# Redesigning a minibinder against a plant vesicle-associated membrane protein

The target is putative vesicle-associated membrane protein 726, isoform B, from the fabid plants. The sequence used here may be just one domain of it.

Target sequence: MGQQSLIYSFVARGTVILAEYTEFTGNFTGVAAQCLQKLPSSNNKFTYNCDGHTFNYLVDNGFTYCVVAVESAGRQIPIAFLERIKEDFTKKYAGGKAATAAAQSLNREFGYVYVLQICIVNLL

The site is mostly helical, formed by the target segments A80 to K92 and R108 to L123, with a loop around E23 at its edge. The binder is a 65-residue minibinder with three helices.

Starting design: QNFFNSSNVSARSRAMLIELYDLYREGKSEAREIAESARKSLGLSEERFEELFERMYRDMKAASQ

Structure prediction before any mutation:
């Protein structure tokens, strides 16, 4: 069970971050955002290793889901987490709100999902 | 940077989890839906999920003073 397995996460529309979760300050947010600017727009999954961490991205229908994990967490935990976040986000915003939401405007309402999902994974 | 030097759950996140658990125990539908989605996605039995959620709650309460 990995304490601190998942460190930082966001969901974006294109390059606009709509909601993000972090317990910590640091340069991961900047690095993850720079990588977001360069990702292909096609539906796919991407993983990059940097400085003992993996930067994991899931692109789906115009939205990008990112989680930064410690490298020791492996590939399965971060990818499974992204699939869960994508399903929860898609379901919660099925009415179309996410298509027009402003940067950072979904932090509060989606934050409960992030906090529960990340903390339970880190306990497991 | 600070990411490596701080591993504690923030006071804000602790407060959010405590609130979510309280609403979940009260039977509030939104809290129950959030919890059920997490449980199903993680492949956990109801018993195992409740154990983990309650343990998380106790830890967060203790850290909150």
């Amino acid at each position: 069970m990995g304490q601190q397995s998942l460190i930082y996460s966001f969901v974006a529309r294109g390059t606009v971050i709509l909601a993000e979760y972090t317990e910590f300050t640091g340069n991961f947010t900047g690095v993850a955002a720079q990588c977001l600017q360069k990702l292909p727009s096609s539906n796919n999954k991407f993983t990059y290793n940097c400085d003992g961490h993996t930067f994991n991205y899931l692109v789906d229908n115009g939205f990008t889901y990112c989680v930064v994990a410690v490298e020791s967490a492996g590939r399965q935990i971060p990818i499974a987490f992204l699939e869960r976040i994508k399903e929860d986000f898609t379901k919660k915003y099925a009415g179309g709100k996410a298509a027009t939401a402003a940067a950072q405007s979904l932090n509060r309402e989606f934050g409960y999902v992030y906090v529960l999902q990340i903390c339970i994974v880190n306990l497991l | 940077q600070n990411f490596f030097n701080s591993s504690n759950v923030s006071a804000r996140s602790r407060a959010m989890l405590i609130e979510l658990y309280d609403l979940y125990r009260e039977g509030k539908s939104e809290a129950r839906e959030i919890a059920e989605s997490a449980r199903k996605s993680l492949g956990l039995s109801e018993e195992r999920f409740e154990e983990l959620f309650e343990r998380m709650y106790r830890d967060m309460k203790a850290a909150s003073q």

Every structure here, and every gain, loss or lack of change, is a computational estimate rather than a measurement. Each trial makes one mutation in the working design, meaning the best design so far.

## Trial 1: L42->W

Binder L42, in helix 2, lies against target R84 and I120. With L42->W, the binder is predicted to be far tighter than the starting design.

The tryptophan keeps those contacts, reaches target A80, F81, V121 and L124, and hydrogen-bonds to Q117. The indole probably fills a largely hydrophobic pocket between the target helices that leucine only partly occupies. Nearby, binder S41 gains a backbone hydrogen bond to target R84, and binder L52 moves from target L124 to L123. This becomes the working design.

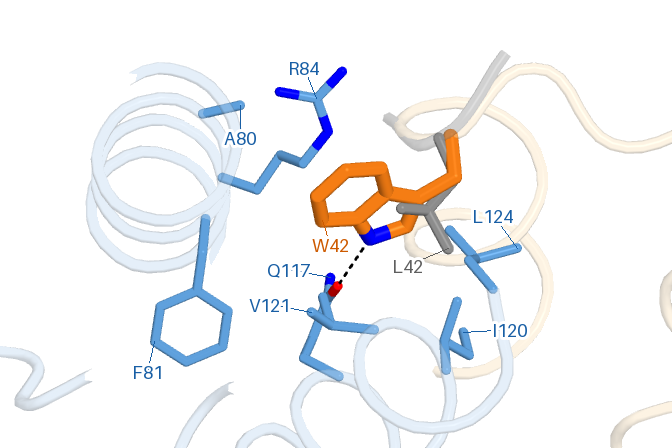
L42->W among target A80, F81, R84, Q117, I120, V121 and L124, with the old side chain gray, the new one orange and target residues blue. The close-ups each come from a single predicted structure, whose polar contacts are dashed; only those that persist from model to model count as bonds in the text.

## Trial 2: F53->W

Binder F53, in helix 3, rests on target L116. On this prediction, F53->W would weaken binding.

The larger ring still meets L116, but binder M56 loses target L116 and I120, and binder W42 loses R84. The extra bulk may disturb neighbouring packing, and new contacts from binder F3 apparently fail to compensate. F53 stays.

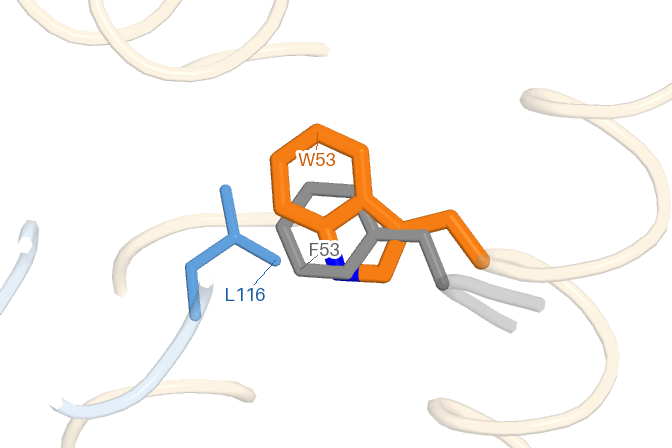
F53->W beside target L116.

## Trial 3: M56->L

Binder M56, also in helix 3, spans target L116, C119, I120 and L123. After M56->L, the modelled complex holds about as well as before.

Leucine keeps all but L116. Binder W42 loses target R84 and I120, while binder F49 picks up I120 and S41 hydrogen-bonds to target Q117. These shifts seem to balance, and the working design keeps methionine.

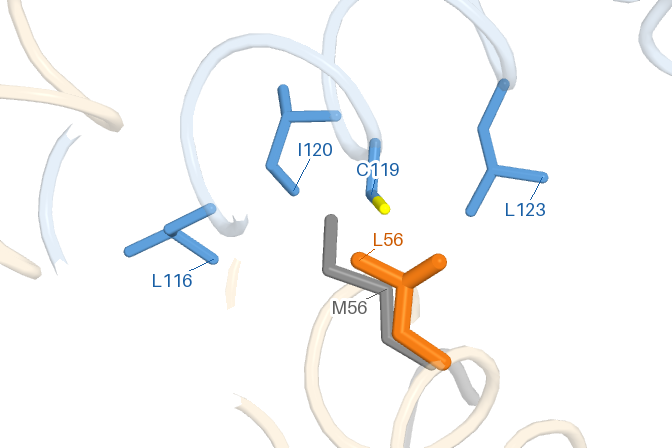
M56->L with target L116, C119, I120 and L123.

## Trial 4: L52->V

Binder L52, in helix 3, contacts target L123. Predicted binding after L52->V is worse than that of the working design.

Valine still reaches L123, though being shorter and beta-branched it may fill the space less well and suit the helix less. The surrounding contacts shift much as in trial 3, so they do not explain the decline. L52 is retained.

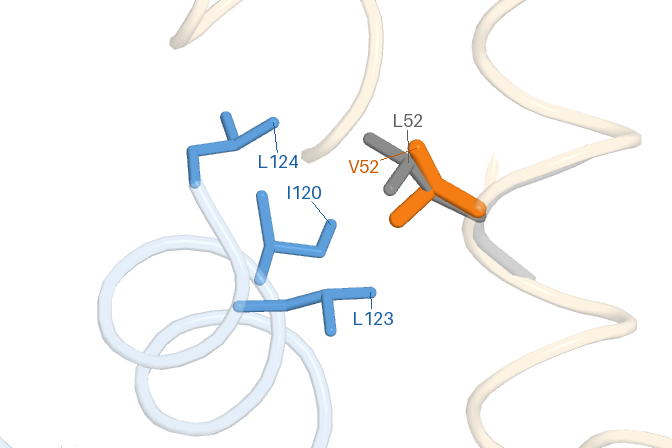
L52->V near target I120, L123 and L124.

## Trial 5: I34->T

Binder I34, in helix 2, sits against target V113. The I34->T variant is expected to be on par with the working design.

Threonine preserves the contact, although binder W42 loses target F81. A smaller, partly polar side chain of similar branching seems sufficient here. With nothing gained, I34 stays.

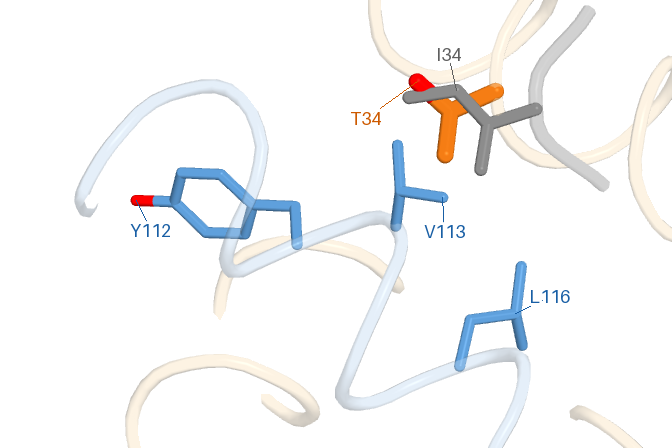
I34->T near target Y112, V113 and L116.

## Trial 6: F53->M

Binder F53, which leans on target L116, now becomes methionine. The calculation suggests that F53->M would make binding weaker.

Methionine also touches L116, but binder M56 comes away from target L116, I120 and L123, despite some gains along helix 1. Both a larger ring and a flexible chain thus cost M56 contacts, suggesting that phenylalanine has the shape to support its neighbour. It remains in place.

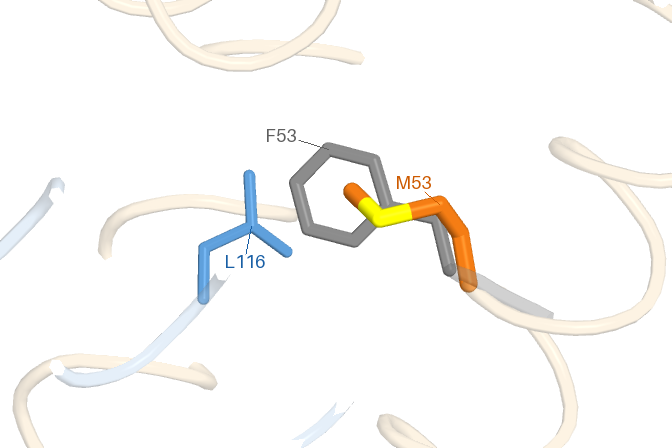
F53->M beside target L116.

## Trial 7: L20->K

Binder L20, in helix 1, nestles against target Y112 and L116. Owing to L20->K, the modelled complex weakens sharply.

Lysine holds Y112 but gives up L116. Binder L17 also loses L116, and binder E19 loses its hydrogen bond and packing with Y112, which helix 2 now contacts instead. A charge on this hydrophobic patch probably unsettles helix 1 as a whole. The mutation is dropped.

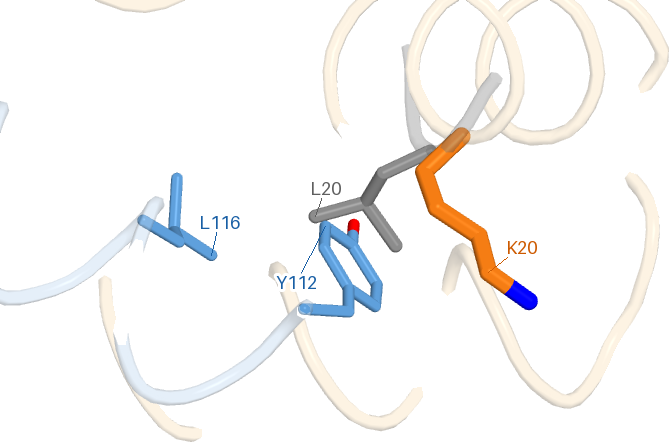
L20->K with target Y112 and L116.

## Trial 8: R55->K

Binder R55, in helix 3, lies alongside target L123. Computed binding after R55->K matches that of the working design.

Lysine keeps the charge but only grazes L123, which suggests that this contact contributes little. R55 stays.

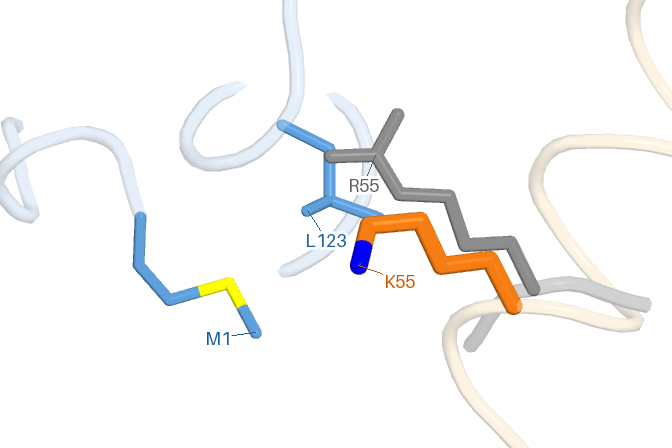
R55->K near target M1 and L123.

## Trial 9: L44->K

Binder L44, in the loop after helix 2, only brushes target I120 and L124. With L44->K, the binder is predicted to be looser than the working design.

Lysine makes no lasting contact with the target, and binder W42 loses target A80 and F81. Leucine may matter less for what it touches than for helping to seat the tryptophan. It is kept.

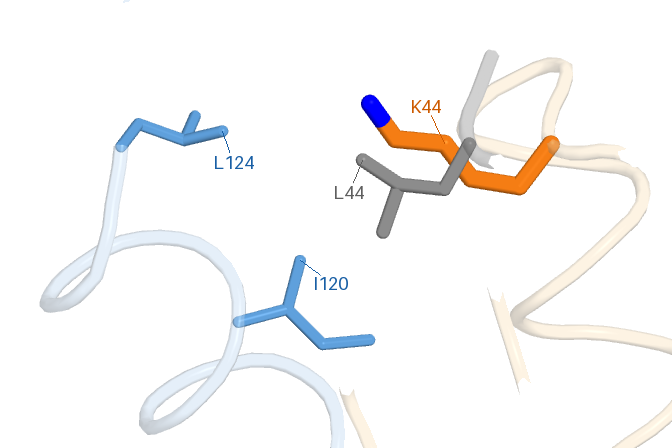
L44->K near target I120 and L124.

## Trial 10: V9->I

Binder V9, in the loop before helix 1, contacts target E23. On this prediction, V9->I would leave binding essentially unchanged.

Isoleucine makes the same contact, and binder F4 picks up target F24. The added carbon seems to find little to bury, and V9 remains.

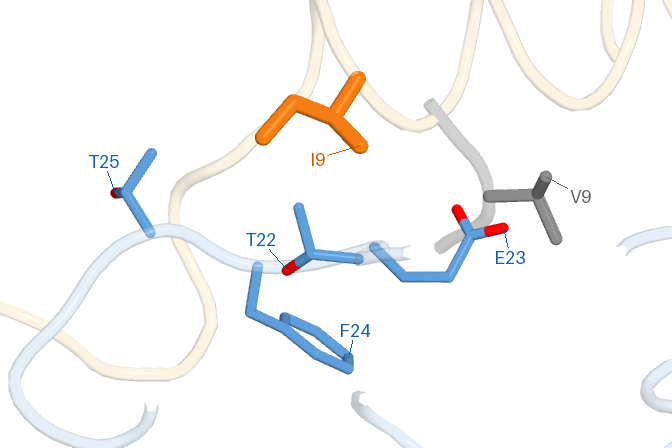
V9->I near target T22, E23, F24 and T25, with the old binder laid onto the new pose.

## Trial 11: S41->Y

Binder S41, in helix 2, sits against target R84 and makes a backbone hydrogen bond with it. With S41->Y, the predicted complex becomes much weaker.

Tyrosine still contacts R84, but its hydrogen bond is now to the backbone of target A80. Binder W42 loses A80 and F81, and binder S37 switches its hydrogen bond from target D88 to R84. The ring probably crowds the tryptophan's pocket, a cost the new bonds do not repay. Serine stays.

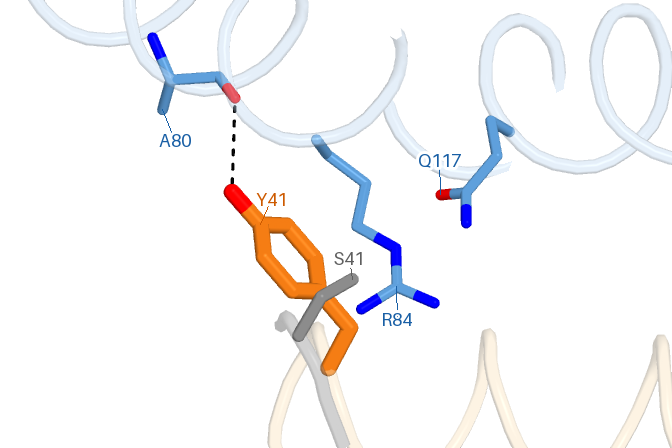
S41->Y with target A80, R84 and Q117.

## Trial 12: R55->S

Binder R55, the arginine against target L123, is now shortened to serine. Binding after R55->S is expected to be about level with that of the working design.

Serine has no persistent target contact. Taken with the lysine result, this implies that neither length nor charge matters much here. The working design is unchanged.

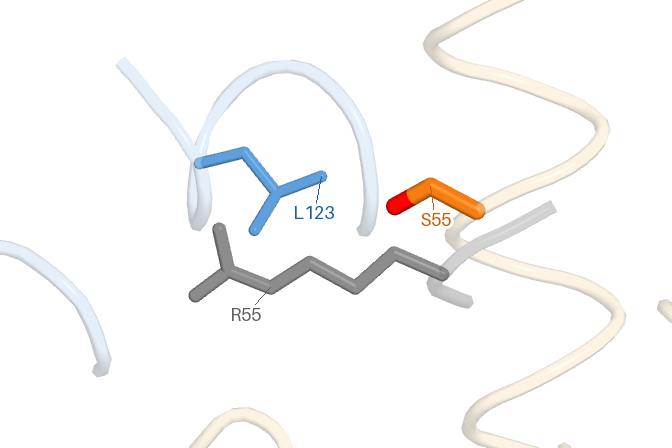
R55->S near target L123.

## Trial 13: V9->E

Binder V9, next to target E23, is now replaced by an acidic residue. The V9->E variant is predicted to bind about as tightly as the working design.

Glutamate leaves E23 and just skims target T22. A loop position may let the charge turn toward solvent, and the indifference to isoleucine also fits a peripheral role. V9 is kept.

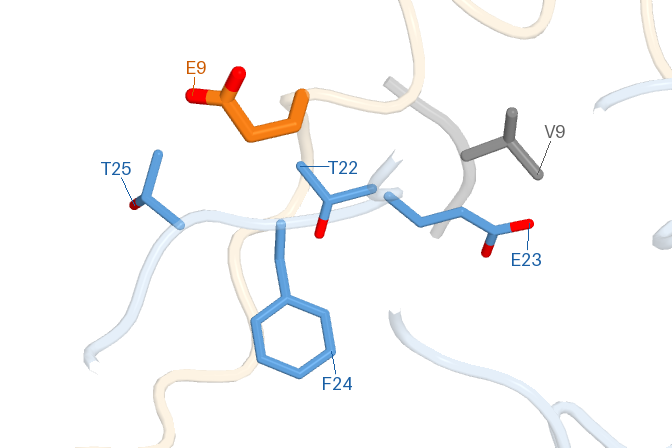
V9->E near target T22, E23, F24 and T25, with the old binder laid onto the new pose.

## Trial 14: S37->N

Binder S37, in helix 2, hydrogen-bonds to target D88. By this calculation, S37->N would make binding stronger.

Asparagine gives up that bond and only lightly touches target D88 and K91, so the contacts do not explain the gain. Its amide may suit these charged surroundings, but that is conjecture. N37 joins W42 in the working design.

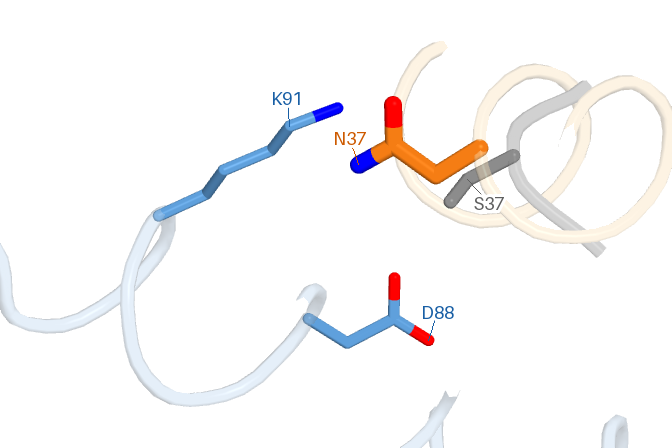
S37->N near target D88 and K91.

## Trial 15: R12->L

Binder R12, in helix 1, has no stable contact with the target. After R12->L, the modelled complex holds together much as before.

Leucine makes none either, so its hydrophobic surface presumably goes unused. R12 stays.

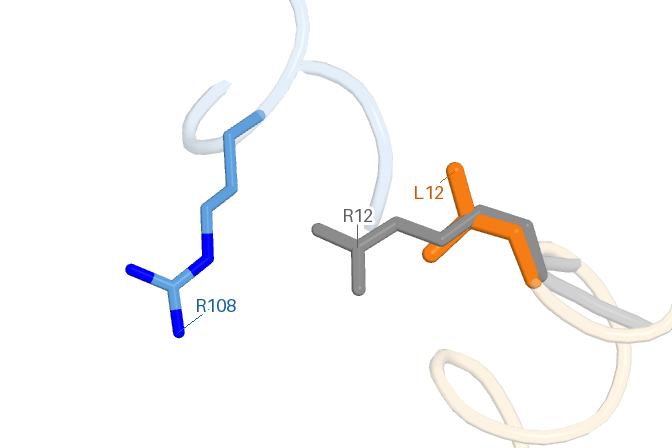
R12->L in the vicinity of target R108.

## Trial 16: F4->L

Binder F4, in the N-terminal loop, touches target Q4 and N122. Predicted binding after F4->L is comparable to that of the working design.

Leucine loses both contacts at no evident cost, suggesting that they bear little of the load. The mutation is not carried forward.

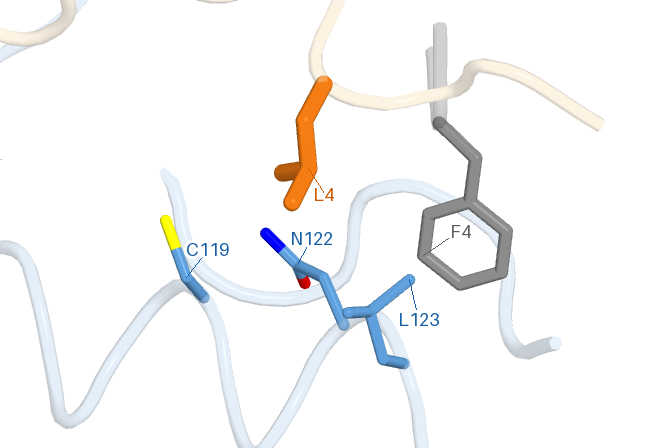
F4->L near target C119, N122 and L123, with the old binder laid onto the new pose.

## Trial 17: N8->W

Binder N8, in the same loop, makes only glancing contact with target E23. With N8->W, the binder is expected to be neither tighter nor looser than the working design.

The indole settles against target Q4 and F24. These loop contacts may be too exposed or mobile to pay off as the pocket at position 42 does. N8 remains.

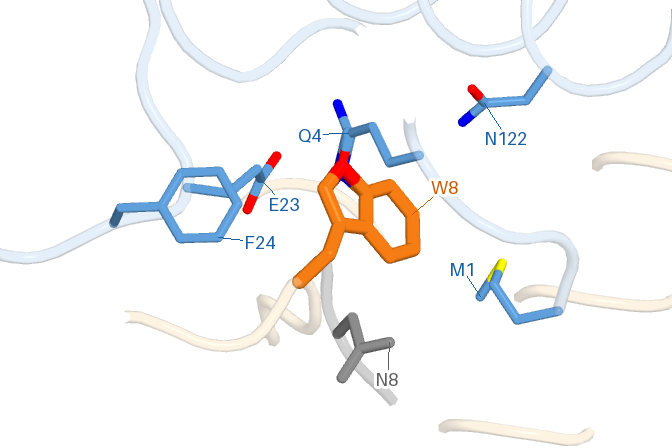
N8->W near target M1, Q4, E23, F24 and N122.

## Trial 18: S13->L

Binder S13, in helix 1, hydrogen-bonds to target E23. On this prediction, S13->L would reduce binding.

Leucine finds target Y21 and V115 but cannot make the hydrogen bond, and binder S10 loses its backbone bond to E23 too. The new packing probably does not make up for leaving the carboxylate with fewer partners. S13 is retained.

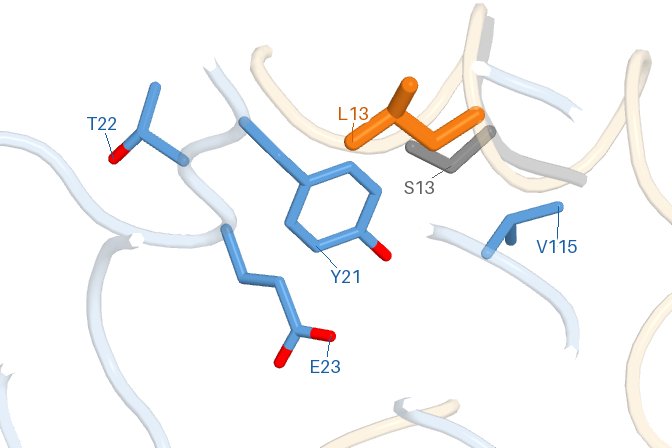
S13->L with target Y21, T22, E23 and V115.

## Trial 19: L17->Q

Binder L17, in helix 1, lies across target V115 and L116. Owing to L17->Q, the computed complex weakens.

Glutamine keeps only V115, and the binder shifts on the target. Binder S13 trades target E23 for Y21, S10 loses its backbone bond to E23, and M56 loses target L116. A polar amide seems a poor fit for this hydrophobic surface, and the shift may carry the cost to other contacts. L17 stays.

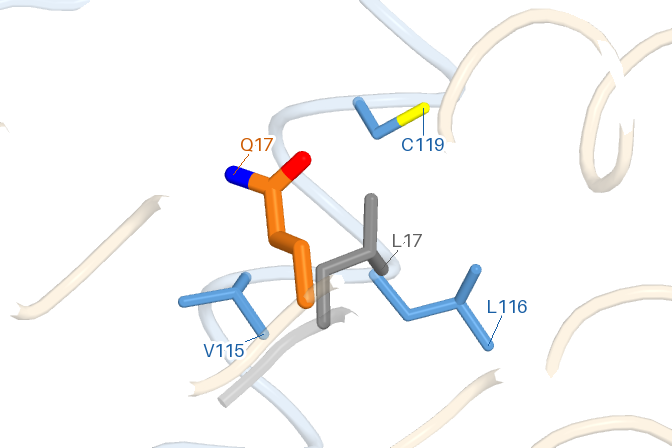
L17->Q with target V115, L116 and C119.

## The final design

The best design overall carries L42->W and S37->N. It is predicted to bind far better than the starting design, and its interface is modelled with confidence.

Final design: QNFFNSSNVSARSRAMLIELYDLYREGKSEAREIAENARKSWGLSEERFEELFERMYRDMKAASQ

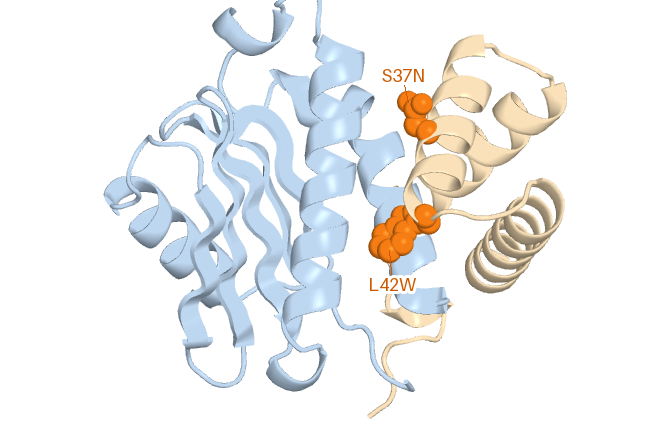
The final complex, with the target pale blue, the binder pale orange and the side chains that differ from the start as orange spheres.

## What this target wants from a binder

The predictions favor tryptophan at binder position 42, filling the pocket lined by target A80, R84, I120, V121 and L124 and hydrogen-bonding to Q117. Beside it, they prefer a small serine to tyrosine at 41, and leucine to lysine at 44.

They also favor hydrophobic cover for the target helix bearing Y112, V115, L116, I120 and L123. That means leucine at binder positions 17, 20 and 52, phenylalanine at 53, and methionine or leucine at 56. At the polar margins, they favor binder S13, which joins S10 in bonding to target E23, and asparagine at 37, for reasons that remain unclear.

Binder positions 4, 8, 9, 12, 34 and 55 tolerate the substitutions tried, with no predicted benefit. What the predictions warn against is putting charged or polar groups at 17 or 20, crowding W42, reshaping F53, shortening L52, and trading the hydrogen bonds to target E23 for hydrophobic bulk.